The target is a carrier domain-containing protein from the bacterial family Pseudonocardiaceae.

Target sequence: MTTNEAVDSVADSEVATRISAYVETKAKAAVAHDTDLAEAGILTSMVAMEMVVFLESAFEISIIGRDLKMDNFRTVNTMAALVTRLRETAADA

The binder is a helical miniprotein of 71 residues.

Starting sequence: DERRRIRLIKRLLRREIRRAGPRGEDFLRALDNDVDDEATLKKKFKSFMETYADKNEDAEDFKNLYEFLFA

Predicted starting complex, target first:
Amino acid sequence: MTTNEAVDSVADSEVATRISAYVETKAKAAVAHDTDLAEAGILTSMVAMEMVVFLESAFEISIIGRDLKMDNFRTVNTMAALVTRLRETAADA
Amino acid sequence: DERRRIRLIKRLLRREIRRAGPRGEDFLRALDNDVDDEATLKKKFKSFMETYADKNEDAEDFKNLYEFLFA
Repeated sequence: MTTNEAVDSVADSEVATRISAYVETKAKAAVAHDTDLAEAGILTSMVAMEMVVFLESAFEISIIGRDLKMDNFRTVNTMAALVTRLRETAADA
Repeated sequence: DERRRIRLIKRLLRREIRRAGPRGEDFLRALDNDVDDEATLKKKFKSFMETYADKNEDAEDFKNLYEFLFA
């Protein structure tokens, strides 16, 4: 029942770190992984679109359909969770 | 800037509308016909959504895409 969970944690750490680095280029400042980017004034529609392009290229995923929601991009953590889920789906294919 | 914003909007619209199948082809042609204004893109996509929306679960996804792009 509880197998393979330790293996996934390394990929999640790398994912969050790469996302945070990109977000910080947009914010021009350090950003905590749980900072609400919309509340902080960082997450505009332009930034969100740039984020989709970045995430798809950096992690070789497709963010399509119902995943194109602003809520998925509100924090580094939520973007990391989205990426991890989409990478697991692609790996199972 | 505004040119980069329009280019990104068009890129995402083309991709998502292609997934809608043949009903999206007239809209895709409109995107290729020198639409360089956000207000015009917004209006044209809203018109497409109204034509498409009442018959498919993907219609809600297009409403979310509208808000993602233009909110």

The site on the target combines a greasy helical surface (M46, M49, V52, V53), the acidic E50 and E56, and a stretch from S62 to F73 that includes loops and the basic R66. Binder helices 1 and 4 lie against it. Each mutant is compared with the template, meaning the best design so far, and every edit is to the binder. All structures and outcomes here are a model's predictions, unverified by experiment.

## Mutant 1: L8→V + D61→E

L8 in helix 1 rests on target M46 and M49, and D61 in helix 4 on target G65 and R66. True or false: these edits change binding very little.

Result: False; predicted binding deteriorates. V8 keeps both methionine contacts, but E61 loses target R66, and binder N64 leaves target K69. The longer acid may fit poorly, though the smaller valine could also contribute.

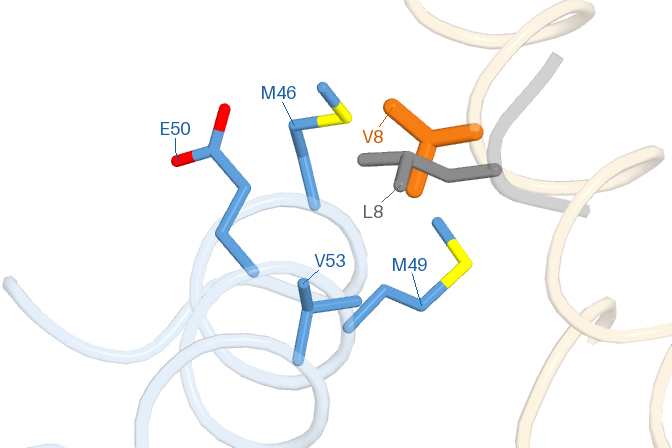
L8→V near target M46 and M49, with the old side chain in gray, the new one in orange and target residues in blue. Throughout, dashed lines are the polar contacts of just the one model drawn; a bond that most other predictions lack is treated as absent in the text.

## Mutant 2: D1→S + R15→K

D1 makes no steady target contact. R15 in helix 1 forms a salt bridge with target E56 and a hydrogen bond to the target's I63 backbone. True or false: this pair boosts affinity.

Result: True, predicted affinity rises sharply. K15 keeps both bonds and also packs against E56, S1 grazes target M46, and binder D61 gains a hydrogen bond to the target's R66 backbone. Lysine may fit this spot more neatly, but neither edit is tested alone. Both enter the template.

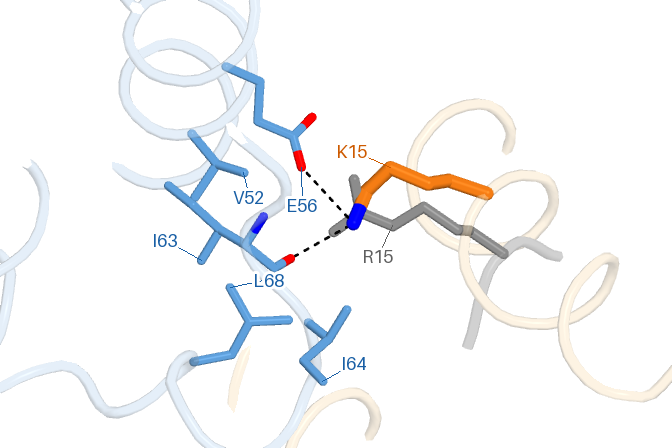
R15→K beside target E56, I63 and I64.

## Mutant 3: L8→F + K15→M

L8 covers target M46 and M49, while K15 bonds to target E56 and I63. Would this mutant bind less well than the template?

Result: Yes, far less well, the model predicts. F8 spreads onto target E50 and V53, but M15 merely rests on E56. Methionine has neither a charge nor a donor group, and the added packing probably cannot repay the lost bonds.

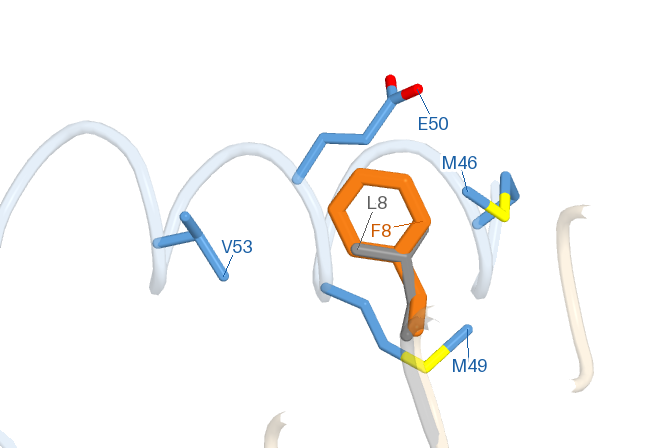
L8→F among target M46, M49, E50 and V53.

## Mutant 4: R5→N + N64→S

R5 in helix 1 hydrogen-bonds to target S45 and lies across target M46 and M49. N64 in helix 4 bonds to the target's G65 backbone. Before we order this mutant, does it bind better or worse?

Result: Worse; predicted binding drops. Both hydrogen bonds disappear. N5 only brushes the methionines, and S64 only brushes target L68 and K69. The shorter side chains probably lack the reach.

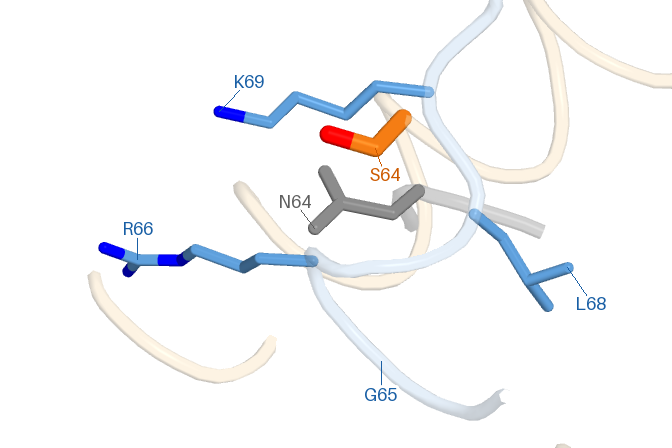
N64→S near target G65, L68 and K69.

## Mutant 5: V35→L + M49→I

The binder's V35, in a loop, and its own M49, in helix 3, have no steady target contact. What happens to binding?

Result: Improvement, as predicted by the model. Neither new residue touches the target, so the contacts offer no explanation. One or both might help the binder hold its shape. The template now carries these edits along with S1 and K15.

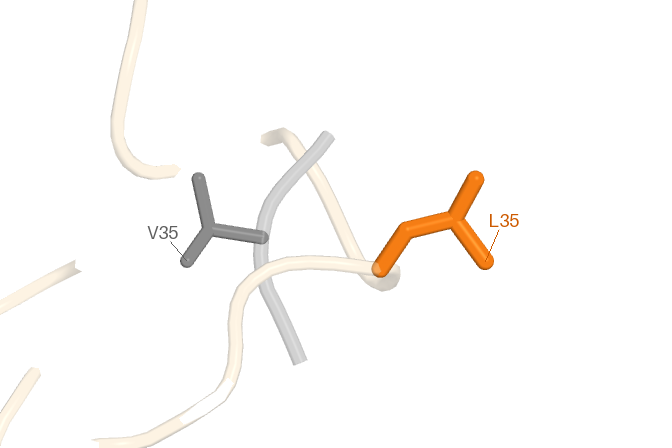
V35→L, with no target residue close enough to draw.

## Mutant 6: D34→E + T40→S

D34 in a loop and T40 in helix 3 both lie off the interface. Do these edits give the target a stronger partner?

Result: No, an equivalent one in the prediction. E34 and S40 also stay clear of the target and preserve the old chemistry, which likely explains the tolerance. The template stays as it is.

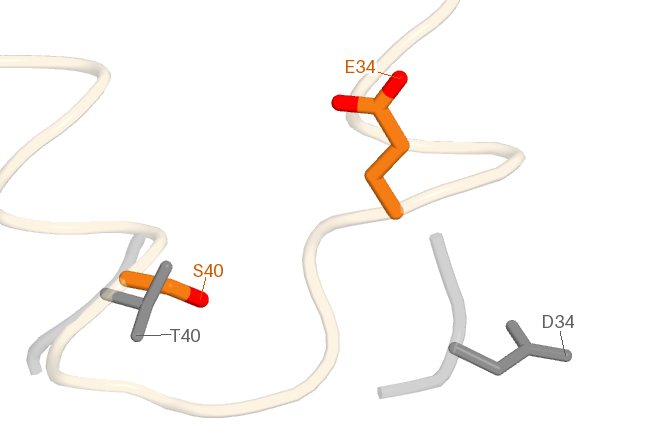
D34→E + T40→S, with the old binder laid onto the new pose and no target residue close enough to draw.

## Mutant 7: R23→A + T40→S

R23 in helix 2, like T40, makes no steady target contact. True or false: binding changes very little.

Result: True, according to the model. Neither replacement reaches the target, although binder R4 adds some packing on target E50. The charge at position 23 seems dispensable. Neither edit is kept.

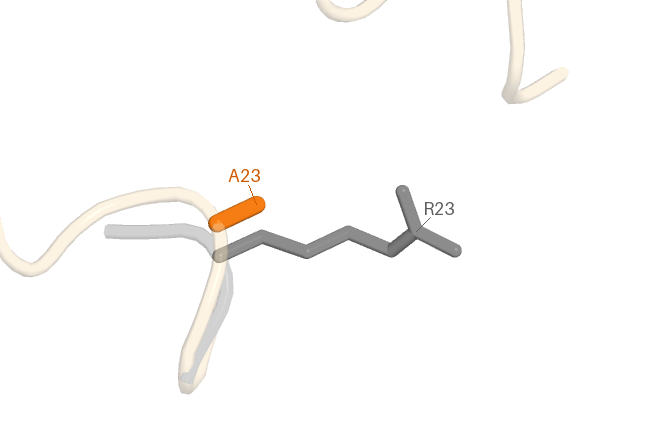
R23→A, with no target residue close enough to draw.

## Mutant 8: E16→I + R19→N

E16 and R19 in helix 1 both lean on target I64. E16 also hydrogen-bonds to the target's G65 backbone, while R19 sits near the like-charged target R66. True or false: these edits raise affinity.

Result: False; predicted affinity falls steeply. I16 packs on target I64 and L68 but cannot make the hydrogen bond. N19 loses contact, and binder D61 loses its bonds to R66. These losses apparently outweigh any relief from charge repulsion.

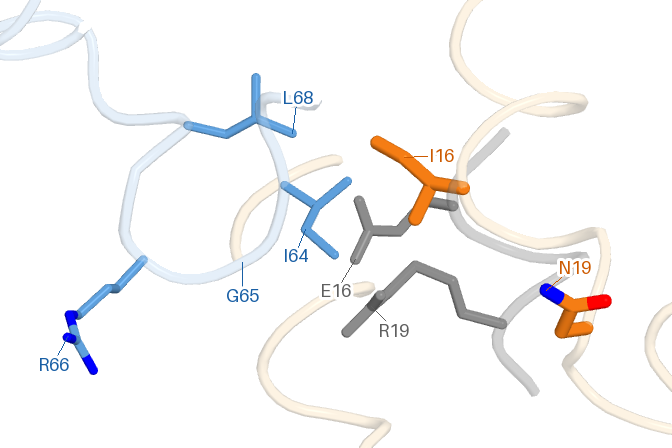
E16→I + R19→N near target I64, G65, R66 and L68.

## Mutant 9: E16→I + F68→Q

E16 holds target I64 and G65. F68 in helix 4 nestles among target A48, M49, V52, L68, M70 and F73. Would this mutant bind less well?

Result: Yes, predicted binding is far weaker. The model cannot place the binder with confidence, so the new contacts are unknown. Polar glutamine probably suits that oily pocket poorly, but E16→I also appeared in the previous large loss and may share the blame.

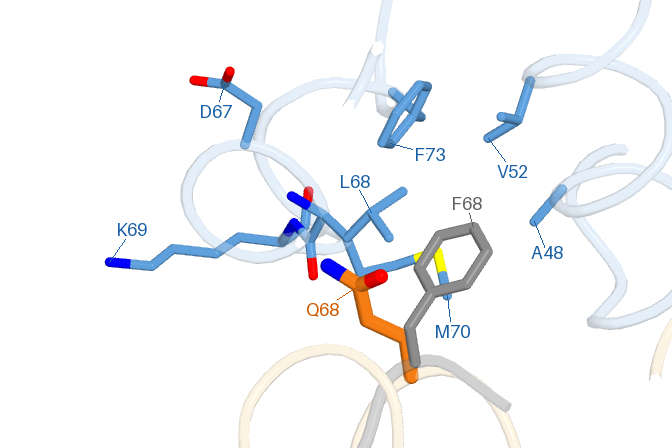
F68→Q, with the mutant laid onto the template's pose, near target A48, V52, L68, M70 and F73.

## Mutant 10: R5→T + K15→Y

R5 bonds to target S45, and K15 to target E56 and I63. Is this a better or worse binder to order?

Result: Worse; computed binding drops a long way. T5 keeps only packing on target M46. Y15 rests on E56 and finds a hydrogen bond to target S62, which seems too little to replace the salt bridge and the original hydrogen bonds.

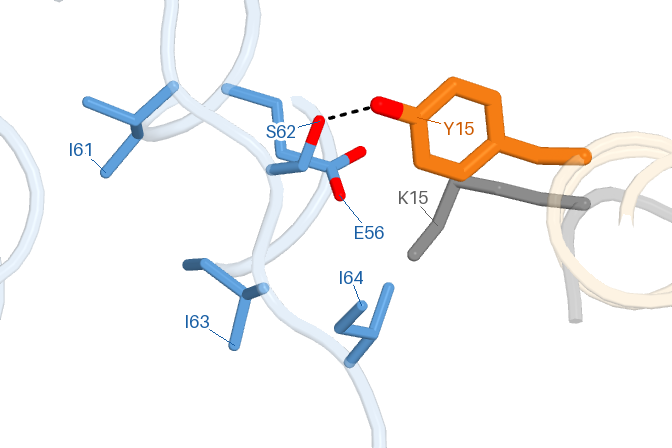
K15→Y near target E56, S62 and I63.

## Mutant 11: R5→Y + R11→Y

R5 touches target S45, M46 and M49, while R11 in helix 1 lies on target V53. What verdict describes the effect on binding?

Result: Decline, the model says. The tyrosines cover the same target residues, but the hydrogen bond to S45 is gone. That loss may matter, as may removing two positive charges near an acidic part of the target.

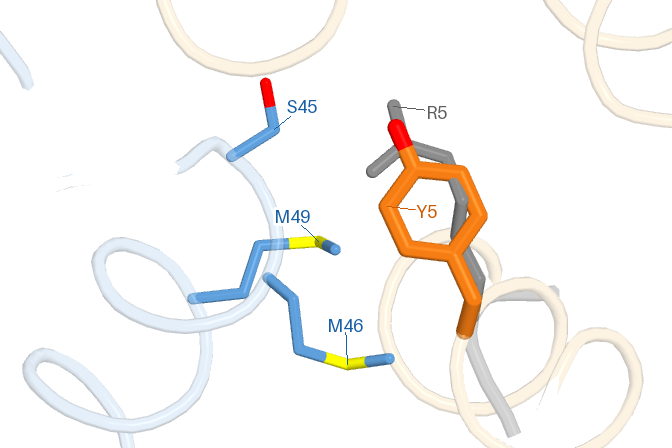
R5→Y against target S45, M46 and M49.

## Mutant 12: E16→S + R19→Q

E16 and R19 share target I64, and E16 bonds to the target's G65 backbone. Does this pair make a stronger partner?

Result: No, a much weaker one is predicted. Neither S16 nor Q19 keeps steady contact. Being polar seems insufficient here, since the side chains must also be long enough to reach the target's loop.

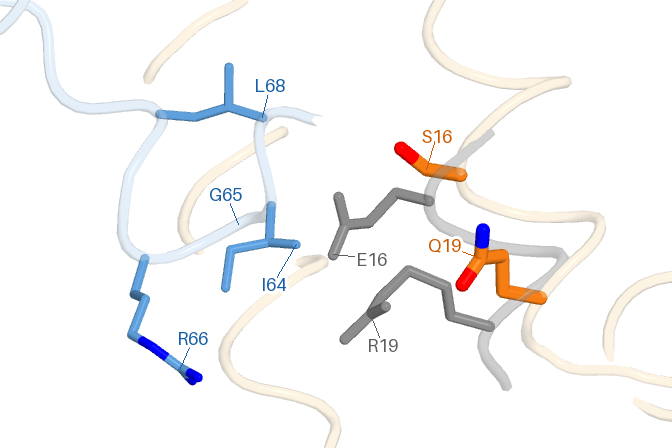
E16→S + R19→Q near target I64, G65 and R66.

## Mutant 13: R5→F + R19→Y

R5 bonds to target S45 and covers the nearby methionines, while R19 leans on target I64. True or false: binding hardly changes.

Result: False; predicted binding deteriorates badly. F5 keeps the packing without the hydrogen bond, Y19 loses contact, and binder D61 loses its salt bridge to target R66. Bulk alone appears unable to stand in for these flexible arginines.

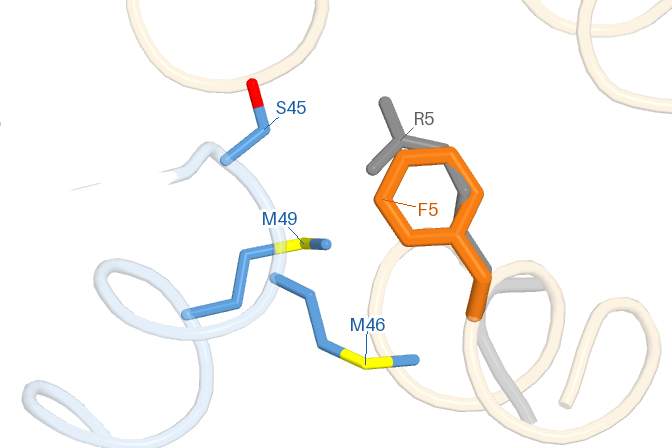
R5→F against target S45, M46 and M49.

## Mutant 14: K15→V + L69→F

K15 bonds to target E56 and I63, and L69 in helix 4 rests on target M49. True or false: this pair boosts affinity.

Result: False; predicted affinity goes down. V15 gives up both bonds and only grazes target I64. F69 keeps M49 and adds a backbone hydrogen bond to target S45. That might soften the loss of lysine, but the edits cannot be separated.

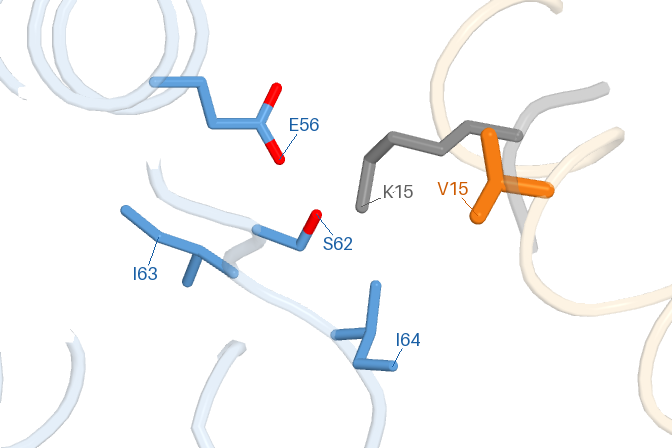
K15→V near target E56, I63 and I64.

## Mutant 15: K15→A + L65→F

K15 engages target E56 and I63, while L65 in helix 4 touches target L68. Would this mutant bind less well?

Result: Yes, it is expected to bind much less well. A15 makes no steady contact, and F65 finds no partner beyond L68. The missing lysine is the likelier cause, since every uncharged replacement tried there has accompanied a predicted loss.

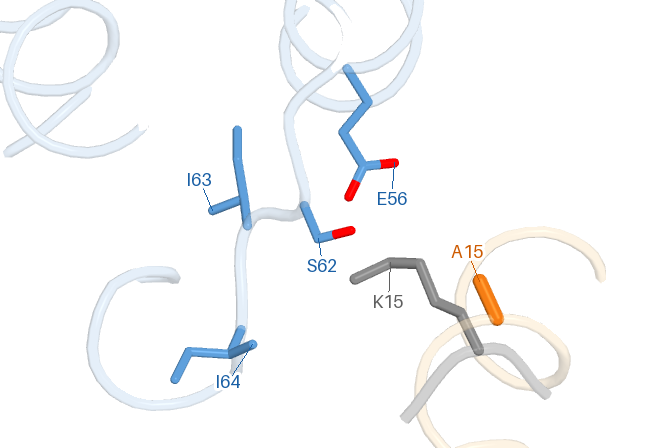
K15→A near target E56, S62 and I63.

## Mutant 16: E16→M + D61→F

E16 bonds to the target's G65 backbone. D61 holds target R66 through both a salt bridge and a hydrogen bond to its backbone. Should we expect better or worse binding?

Result: Worse; predicted binding drops sharply. M16 packs on target I64, and F61 on target I64 and G65, but all three polar links vanish. This part of the target seems to need bonding partners more than greasy cover.

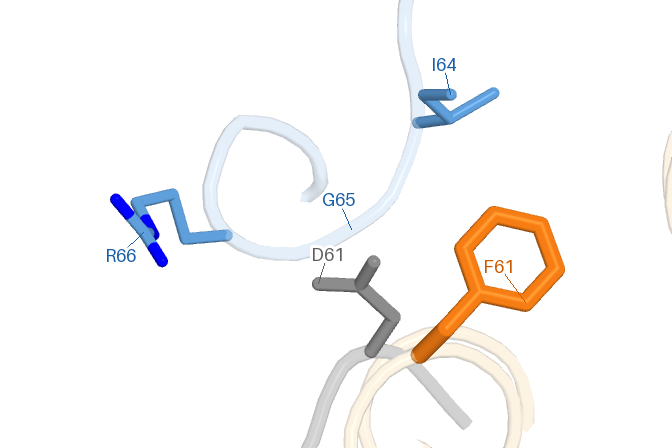
D61→F near target I64, G65 and R66.

## Mutant 17: R4→E + D61→E

R4 in helix 1 rests on target M46 and forms a salt bridge with target E50, while D61 pairs with target R66. How does binding respond?

Result: Decline, and a large one in the model. E4 still touches M46, but its reversed charge cannot pair with E50. E61 stays negative yet loses R66, as in mutant 1, suggesting that length matters as well as charge.

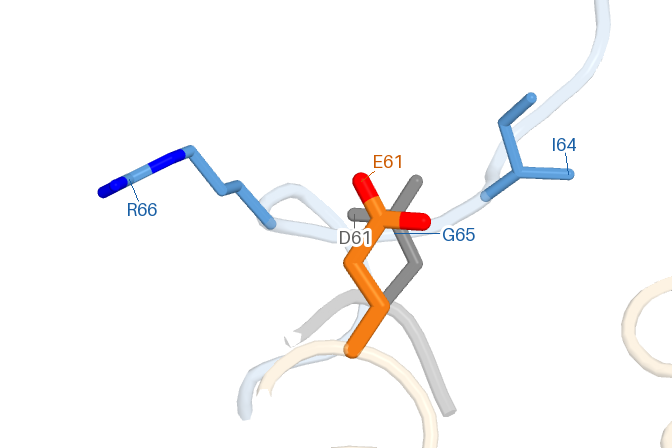
D61→E near target I64, G65 and R66.

## What this target wants

The best design is mutant 5, which carries D1→S + R15→K + V35→L + M49→I and is predicted to bind far better than the start, with a confidently modelled interface.

Final sequence: SERRRIRLIKRLLRKEIRRAGPRGEDFLRALDNDLDDEATLKKKFKSFIETYADKNEDAEDFKNLYEFLFA

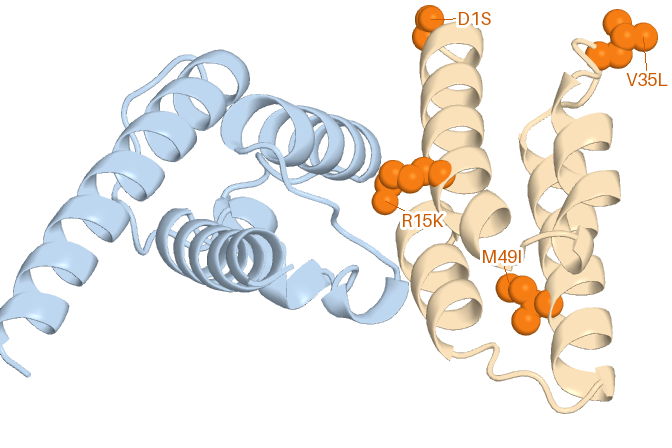
The final complex, with the target in pale blue, the binder in pale orange and side chains that differ from the start as orange spheres.

The predictions favor a hydrophobic center. Binder L8, I9, L12 and L69 gather around target M49, while binder F68 fills the pocket lined by target A48, V52, L68, M70 and F73. Because edits came in pairs, preferences at single positions remain inferences.

Around that center, the model favors polar side chains of the right length. These are lysine at binder position 15 for target E56 and I63, arginine at 4 for target E50, and arginine at 5 for target S45. Along the target's I64 to R66 stretch, it favors binder E16, R19, N64 and the short acid D61.

The predictions argue against trading these polar links for extra packing, shortening the side chains that make them, lengthening D61, reversing the charge of R4 or putting a polar residue in place of F68. Away from the interface, they tolerate mild surface edits and favor binder L35 and I49 as a pair.